User: How does this starting nanobody sit on its target, a DUF1542 domain-containing protein from Staphylococcus haemolyticus?

Target: MQPAVVKKDQAKAEIDNVAQAKKAEIDRNSNATEEEKVAAKSKVDEAATTIKQAIDKAVNNSEVDNAIDVGKTAINNIEADNSAKSKAIKHLQELVKQQMTKIEF

Starting nanobody: QVQLVESGGGLVQAGGSLRLSCAVSGRTVVIPTMGWFRQAPGKEREFVAGISRIVGDTYVADSAKGRFTISRDNAKNSVYLQMDSLKPEDTALYYCAAVEKNLDSLVLTPSSVDYWGQGTQVTVSS

Modelled complex:
């Protein structure tokens, strides 16, 4: 079992790596405006900061692992593209999912 | 257990501002999804604003949109409601609320709330 200080440092580095990868993904999103990209990257940075603070508060390895898991999920769910086109696509996907549920008995 | 303590209420003239604070105490490494509700005499408890855990996405109810802002300080384990351009209709007891479940929606209902504060009174005179 790793010392608590080493595990927290490694967890924060992992969150930073996930955040940087996500920001690179945001920068590559051709459907997003520059303003949308800046806003989404700000959300990534805020999420990373929040999770690192949670890692600092953790008192055991299970809490550190949980903070990493919820942090990766939150960061990976951030989307740059809030355009009407992207929102319409998501709306259509929800409608198809709802219709599939009603049809499949 | 999570405990919530509101502060910052008071008497203010119409057009004025107040900032409500909600201190979150107890054993939590991540501040949960939080919200503010209000209840005027004779009315039902009404959702005002919410903020998601981790990402910090916010939603403000239509009655307060453009006037109220919800925010969070993770270092202080606190959530705030900045209330600007106050109207007499904003007079109510304001409650801080916390939801431990990871909800997809920032619009909270009273039945989804796991922890309530005791409330802080906001009175807006004309």
């Amino acid at each position: 079992m790793q010392p608590a200080v080493v595990k927290k440092d490694q967890a924060k580095a992992e969150i930073d790596n996930v955040a940087q990868a996500k920001k690179a993904e945001i920068d590559r999103n051709s459907n997003a405006t520059e303003e949308e990209k800046v806003a989404a990257k700000s959300k990534v940075d805020e999420a990373a900061t929040t999770i690192k603070q949670a890692i600092d508060k953790a008192v055991n390895n299970s809490e550190v692992d949980n903070a990493i898991d919820v942090g990766k999920t939150a960061i990976n769910n951030i989307e740059a593209d809030n355009s009407a086109k992207s929102k319409a696509i998501k709306h259509l996907q929800e409608l198809v999912k709802q219709q599939m549920t009603k049809i499949e008995f | 257990q999570v405990q919530l303590v509101e502060s910052g209420g008071g008497l203010v003239q119409a057009g004025g501002s107040l900032r409500l604070s909600c201190a979150v105490s107890g054993r939590t490494v991540v501040i949960p999804t939080m919200g503010w509700f209000r209840q005027a005499p004779g009315k039902e408890r009404e959702f005002v604003a919410g903020i998601s855990r981790i990402v910090g996405d916010t939603y403000v109810a239509d009655s307060a949109k453009g006037r109220f802002t919800i925010s969070r300080d993770n270092a202080k384990n606190s959530v705030y409601l900045q209330m600007d351009s106050l109207k007499p209709e904003d007079t109510a007891l304001y409650y801080c609320a916390a939801v431990e479940k990871n909800l997809d929606s920032l619009v909270l209902t009273p039945s989804s709330v796991d922890y309530w504060g005791q409330g802080t009174q906001v009175t807006v005179s004309s």

Model: All structures and binding effects here are model predictions, so experiments might show something different. Numbering runs sequentially along each chain, without an antibody scheme.

The nanobody leans on a largely helical surface. In CDR2, Ile54 nestles among target Ala47, Ile51, Val70 and Ala74, Val55 meets target Lys43, Ala74 and Ile78, and Asp57 forms a salt bridge with Lys43. CDR1's Val29 rests against target Ala54 and Glu63. From the framework, Arg72 pairs with target Glu46, while Asn74 and Asn77 add hydrogen bonds. This is the first template, the best design so far, on which replacements are made.

User: What happens on changing valine 55 to alanine?

Model: Predicted affinity decreases. Valine reaches target Lys43, Ala74 and Ile78, whereas the alanine design has no reliable placement. A lone methyl group probably covers too little of that patch.

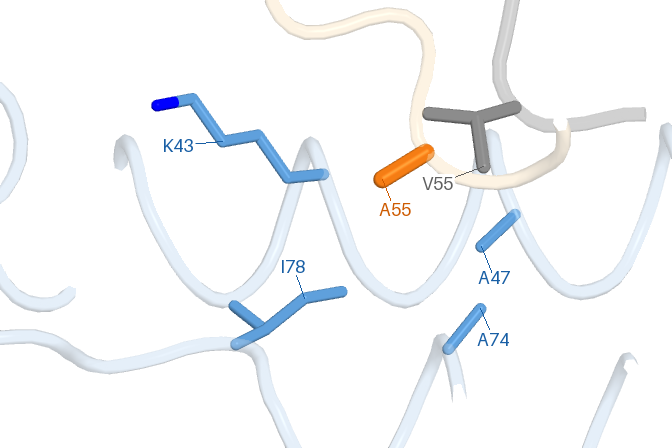
Valine 55 to alanine near target Lys43, Ala74 and Ile78, with the old side chain gray, the new one orange and target residues blue. These views use one predicted model apiece and draw its polar contacts as dashes; some don't hold up in repeat predictions, and the text doesn't count them.

User: And valine 30 to leucine with arginine 53 to proline?

Model: The pair is predicted to be tolerated, with no gain. Val30 only grazes target Ala54, and Arg53 target Val70. Leucine settles against Ala54, Ala67 and Val70, and proline against Val70. However, the nanobody shifts, losing hydrogen bonds to target Thr50 and Lys57, which may cancel the added packing.

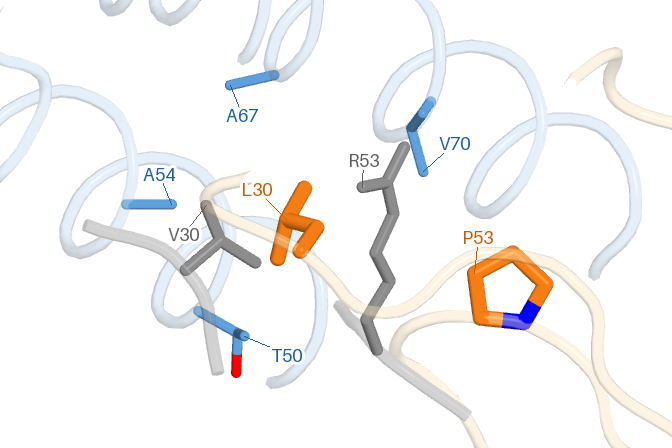
Valine 30 to leucine and arginine 53 to proline, with target Ala54, Ala67 and Val70.

User: What about threonine 28 to tyrosine and isoleucine 54 to tyrosine?

Model: This design ranks worse and cannot be placed with confidence. Thr28 has no stable contact to lose, but Ile54 occupies a nonpolar patch that may not suit a long aromatic ring. Neither replacement can be blamed alone.

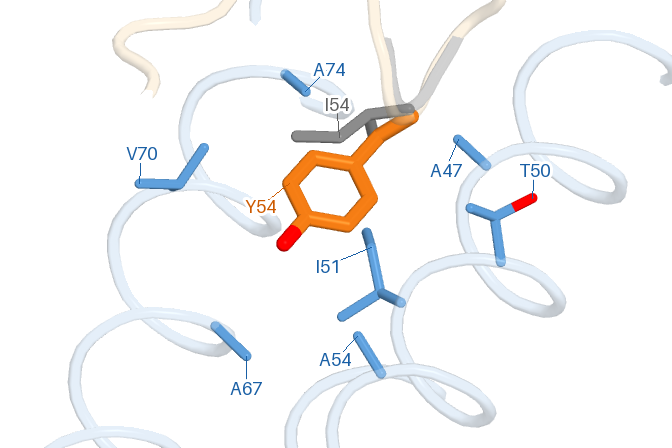
Isoleucine 54 to tyrosine among target Ala47, Ile51, Val70 and Ala74.

User: Arginine 53 to lysine, together with isoleucine 54 to histidine?

Model: They are predicted to diminish binding, and the placement is again uncertain. Lysine keeps the charge at a position that only skims target Val70. Histidine, a polar ring among nonpolar neighbors, is the likelier cause.

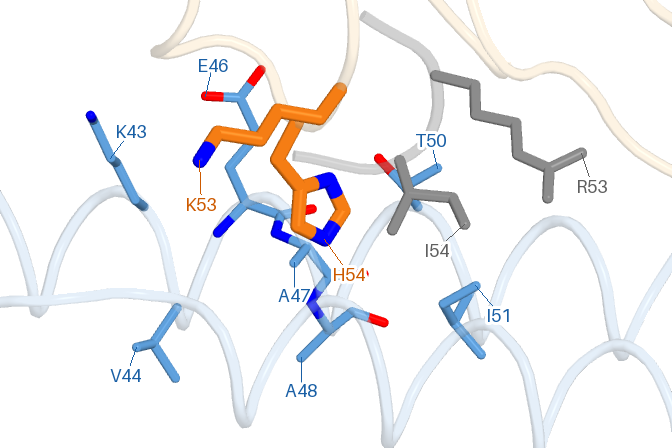
Arginine 53 to lysine and isoleucine 54 to histidine, overlaid on the earlier pose near target Ala47, Thr50 and Ile51.

User: How does isoleucine 54 to serine fare alone?

Model: It is predicted to be damaging, with no dependable binding position. Small, polar serine presumably cannot replace isoleucine's hydrophobic contact with target Ala47, Ile51, Val70 and Ala74.

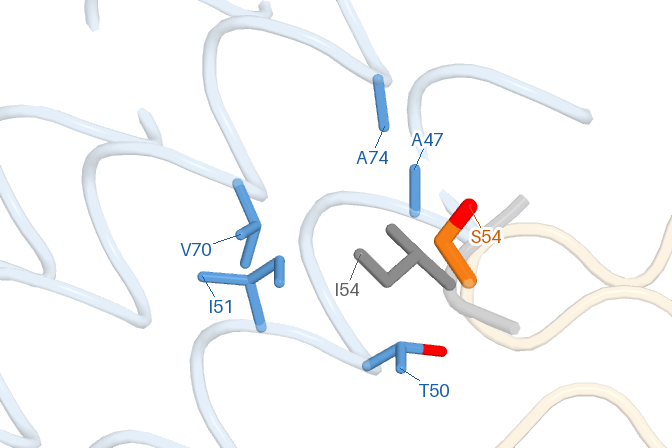
Isoleucine 54 to serine, overlaid on the earlier pose beside target Ala47, Ile51, Val70 and Ala74.

User: And valine 30 to isoleucine?

Model: Predicted affinity increases greatly, and this becomes the template. Isoleucine merely brushes target Thr50 and Ala54, much as valine brushes Ala54, so its own contacts explain little. The nanobody shifts, however: its Pro32 meets target Val70, and its Asn102 hydrogen-bonds to that valine's backbone and touches target Thr73. This seating may outweigh the loss of hydrogen bonds from nanobody Asn74.

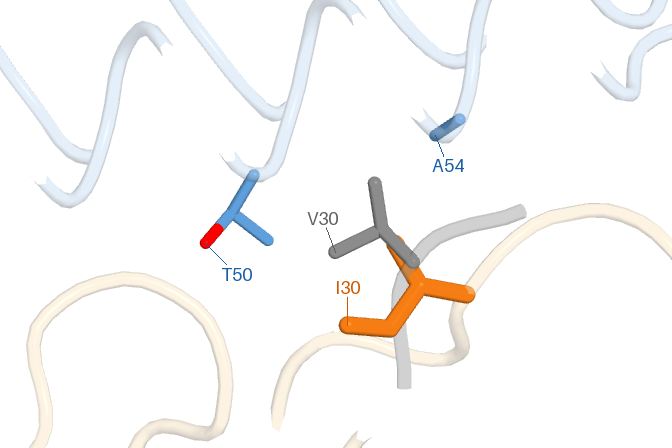
Valine 30 to isoleucine near target Thr50 and Ala54, with the old nanobody overlaid on the new pose.

User: What do asparagine 102 to arginine and valine 107 to arginine do?

Model: The design ranks worse than the template. Arg102 hydrogen-bonds to target Asn77 instead of the Val70 backbone, and nanobody Val55 slips off target Ala74. Position 107 makes no lasting contact either way, so the lost backbone bond is a plausible cause.

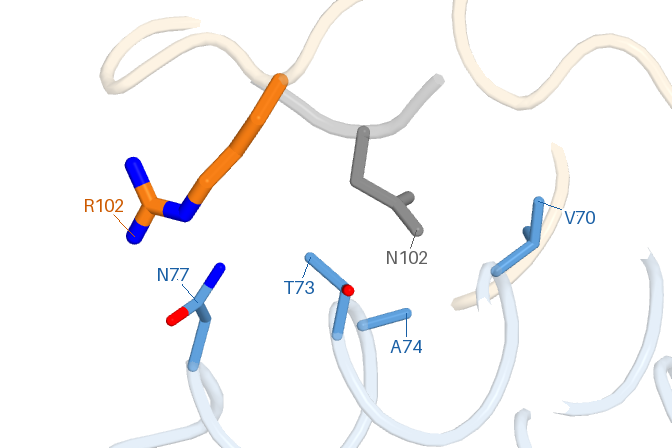
Asparagine 102 to arginine, with target Val70, Thr73, Ala74 and Asn77.

User: Valine 55 to tyrosine with aspartate 104 to leucine?

Model: Predicted affinity is essentially unchanged. Tyrosine keeps valine's contacts with target Ala74 and Ile78, adds Lys43 and Ala47, and hydrogen-bonds to the Ala74 backbone. Leucine lies against target Asn77, which aspartate hardly reaches. But nanobody Pro32 and Asn102 let go of target Val70, perhaps offsetting the gains.

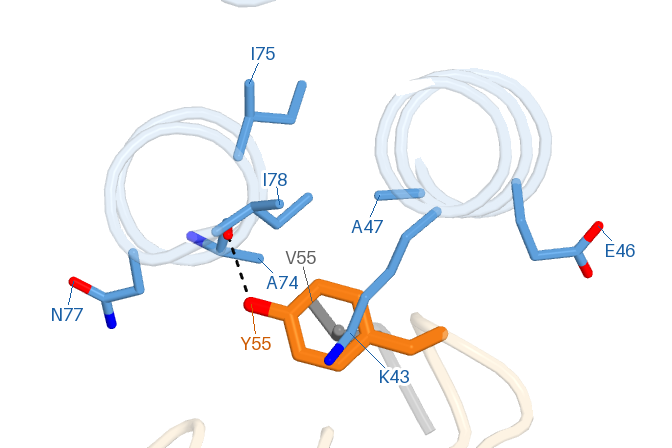
Valine 55 to tyrosine beside target Lys43, Ala47, Ala74 and Ile78.

User: How about tyrosine 59 to tryptophan with asparagine 102 to arginine?

Model: This combination is predicted to diminish binding. Tryptophan reaches target His91, where tyrosine has no regular partner, and arginine forms a salt bridge with target Asp69. Yet the bond to the target's Val70 backbone disappears. Both Arg102 designs lose it, suggesting that compact asparagine fits better, though neither isolates the replacement.

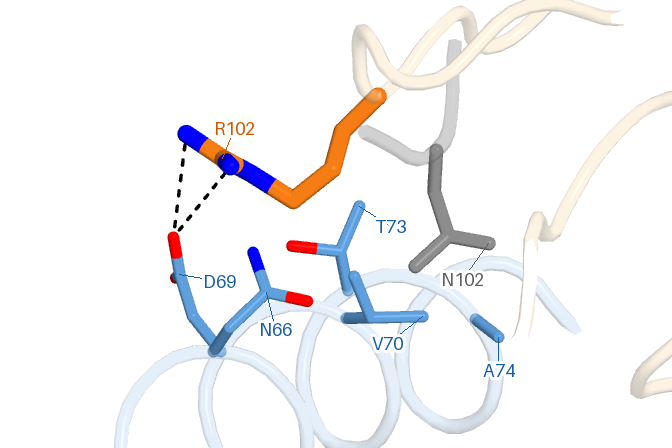
Asparagine 102 to arginine near target Asp69, Val70 and Thr73.

User: And aspartate 104 to arginine plus serine 112 to glutamate?

Model: Together they are predicted to boost binding, giving a new template. Arg104 gives up aspartate's faint contact with target Asn77, while Glu112, unlike serine, engages target Lys97 through a salt bridge. Nanobody Ser105 and Val107 also meet Lys97, and Tyr59 meets target Glu94. This added surface probably helps, although credit belongs to the pair.

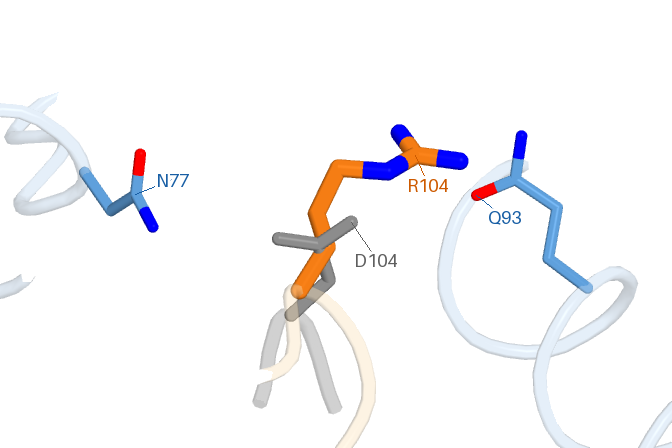
Aspartate 104 to arginine, with target Asn77 and Gln93.

User: What about glutamate 100 to asparagine with valine 107 to arginine?

Model: They are predicted to be tolerated, and the template stays. Position 100 remains out of contact. Val107 lies against target Glu94, Lys97 and Gln98, whereas arginine holds none of them and the nanobody shifts. The contacts do not explain why this costs so little.

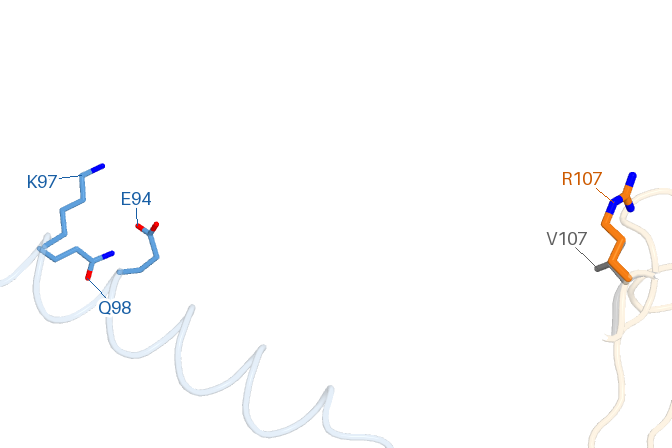
Valine 107 to arginine beside target Glu94, Lys97 and Gln98.

User: Leucine 108 to phenylalanine?

Model: It ranks about level with the template. Leucine skims target Thr101, and phenylalanine skims Thr101 and Lys97, while nanobody Ser105 loses its packing against Lys97. The ring apparently finds nothing to fill.

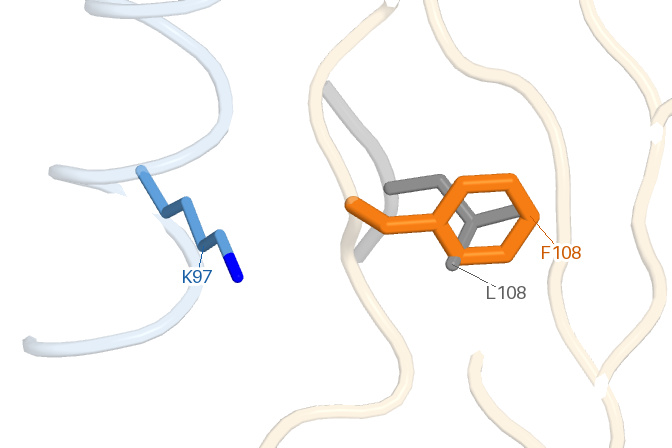
Leucine 108 to phenylalanine near target Lys97.

User: What follows from proline 32 to lysine?

Model: Predicted affinity decreases sharply, and no trustworthy placement emerges. Proline sits against target Val70 and restrains the CDR1 backbone. A flexible, charged lysine probably serves neither role.

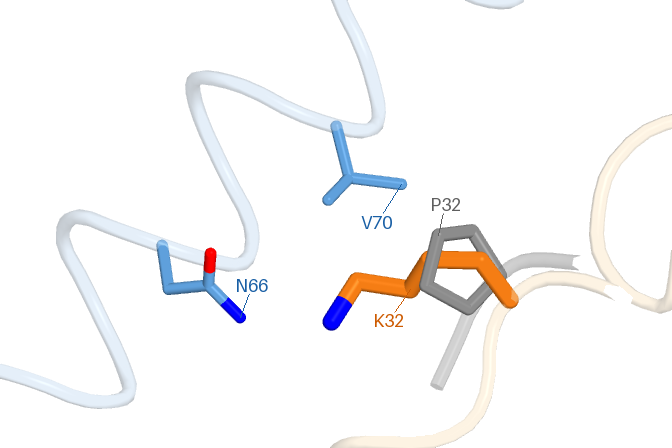
Proline 32 to lysine, with target Asn66 and Val70.

User: And isoleucine 54 to alanine?

Model: The replacement is predicted to be damaging. Alanine only grazes target Ala47, Ile51 and Ala74 and loses Val70, all of which isoleucine contacts closely. Since smaller, polar and aromatic substitutes all appear in poorer designs, the patch seems to need both isoleucine's shape and its hydrophobicity.

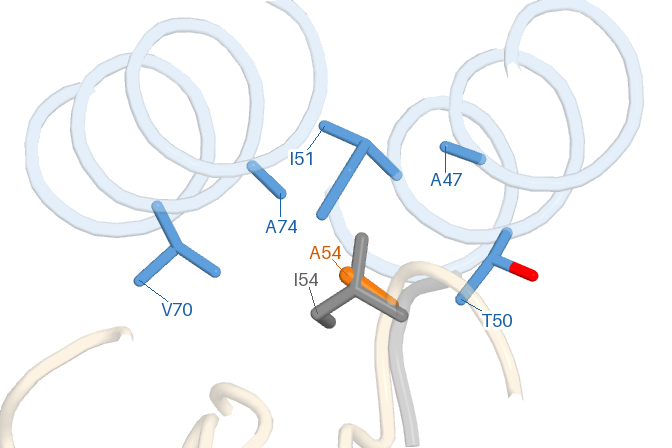
Isoleucine 54 to alanine among target Ala47, Ile51, Val70 and Ala74.

User: Serine 52 to asparagine with glutamate 100 to asparagine?

Model: The pair is predicted to be advantageous and joins the template. Neither position steadily touches the target before or after, so contacts offer no explanation. An effect on loop shape or overall charge is conceivable.

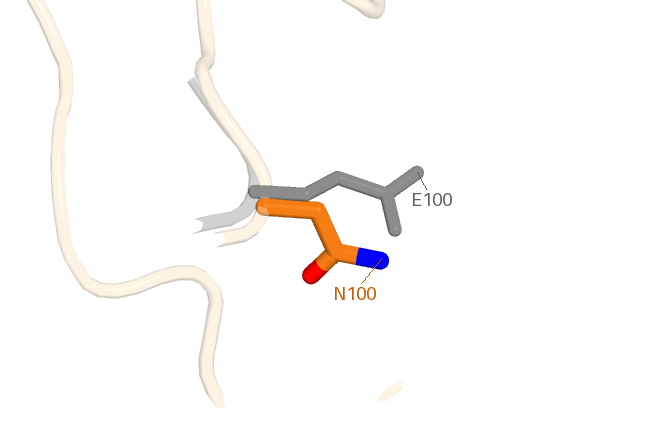
Glutamate 100 to asparagine, with no target residue close enough to draw.

User: How does serine 111 to glutamate compare?

Model: Predicted affinity holds steady. Serine is at the very edge of contact with target Glu104, and glutamate makes no persistent contact, so little seems to be at stake.

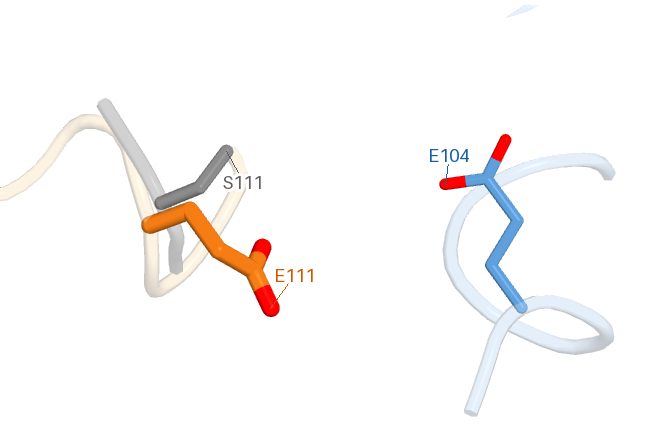
Serine 111 to glutamate near target Glu104.

User: And proline 32 to tryptophan with aspartate 57 to tyrosine?

Model: This design ranks far worse, with no convincing placement. Tryptophan may be too bulky for proline's spot against target Val70, and neutral tyrosine cannot keep aspartate's salt bridge with target Lys43. Either or both could be responsible.

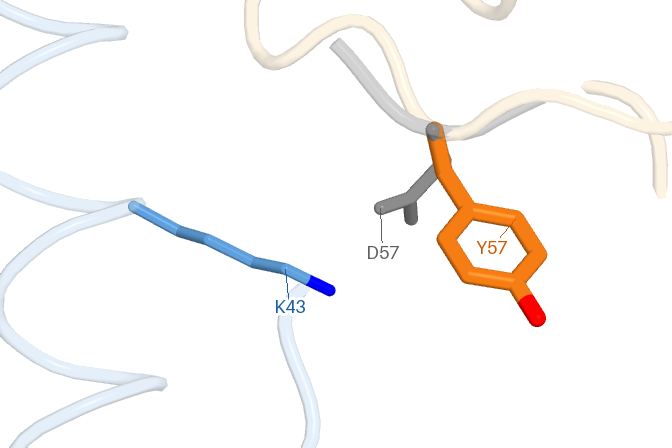
Aspartate 57 to tyrosine, overlaid on the earlier pose beside target Lys43.

User: What about aspartate 57 to glutamate with serine 105 to valine?

Model: The pair is predicted to be tolerated, without improving on the template. The salt bridge moves from target Lys43 to Lys90. Valine trades serine's hydrogen bond to target Glu94 for packing against Gln93 and Glu94 and a backbone bond to Lys97. These look like even exchanges.

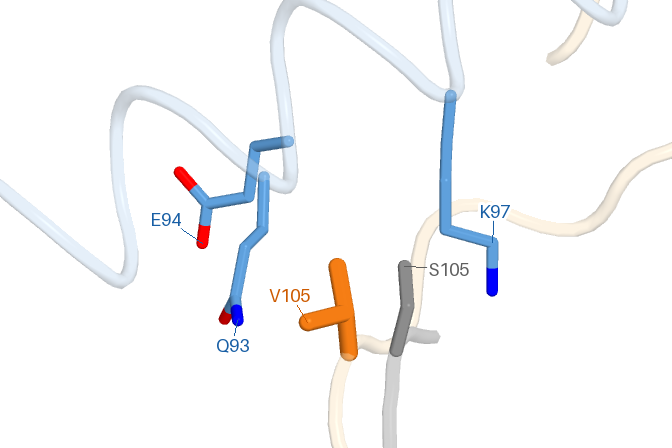
Serine 105 to valine beside target Gln93, Glu94 and Lys97.

User: Which design is best overall, and what does this target want?

Model: The best carries valine 30 to isoleucine, serine 52 to asparagine, glutamate 100 to asparagine, aspartate 104 to arginine and serine 112 to glutamate. It ranks far better than the start, with a confidently predicted interface.

Final nanobody: QVQLVESGGGLVQAGGSLRLSCAVSGRTVIIPTMGWFRQAPGKEREFVAGINRIVGDTYVADSAKGRFTISRDNAKNSVYLQMDSLKPEDTALYYCAAVNKNLRSLVLTPSEVDYWGQGTQVTVSS

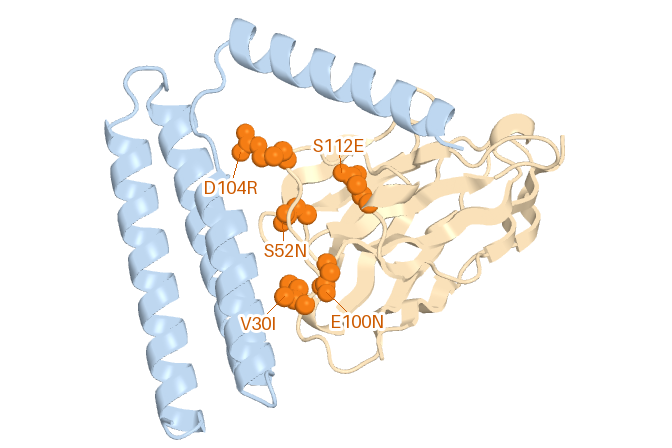
The final complex, with the target pale blue, the nanobody pale orange and side chains differing from the start as orange spheres.

The predictions favor a closely fitted nonpolar center: nanobody Ile54 among target Ala47, Ile51, Val70 and Ala74, something larger than alanine at 55 against target Ile78, and Ile30 and Pro32 in CDR1. Polar partners surround it, with nanobody Asn102 bonding to the target's Val70 backbone, an acidic residue at 57 facing a target lysine, and Arg72 pairing with target Glu46.

They also favor extending CDR3 along target Glu94 to Phe105, with nanobody Glu112 opposite Lys97, although positions 105, 107, 108 and 111 accept substitutes. They argue against shrinking Ile54 or giving it a ring, exchanging Pro32 for a long or bulky residue and, less certainly, placing arginine at 102.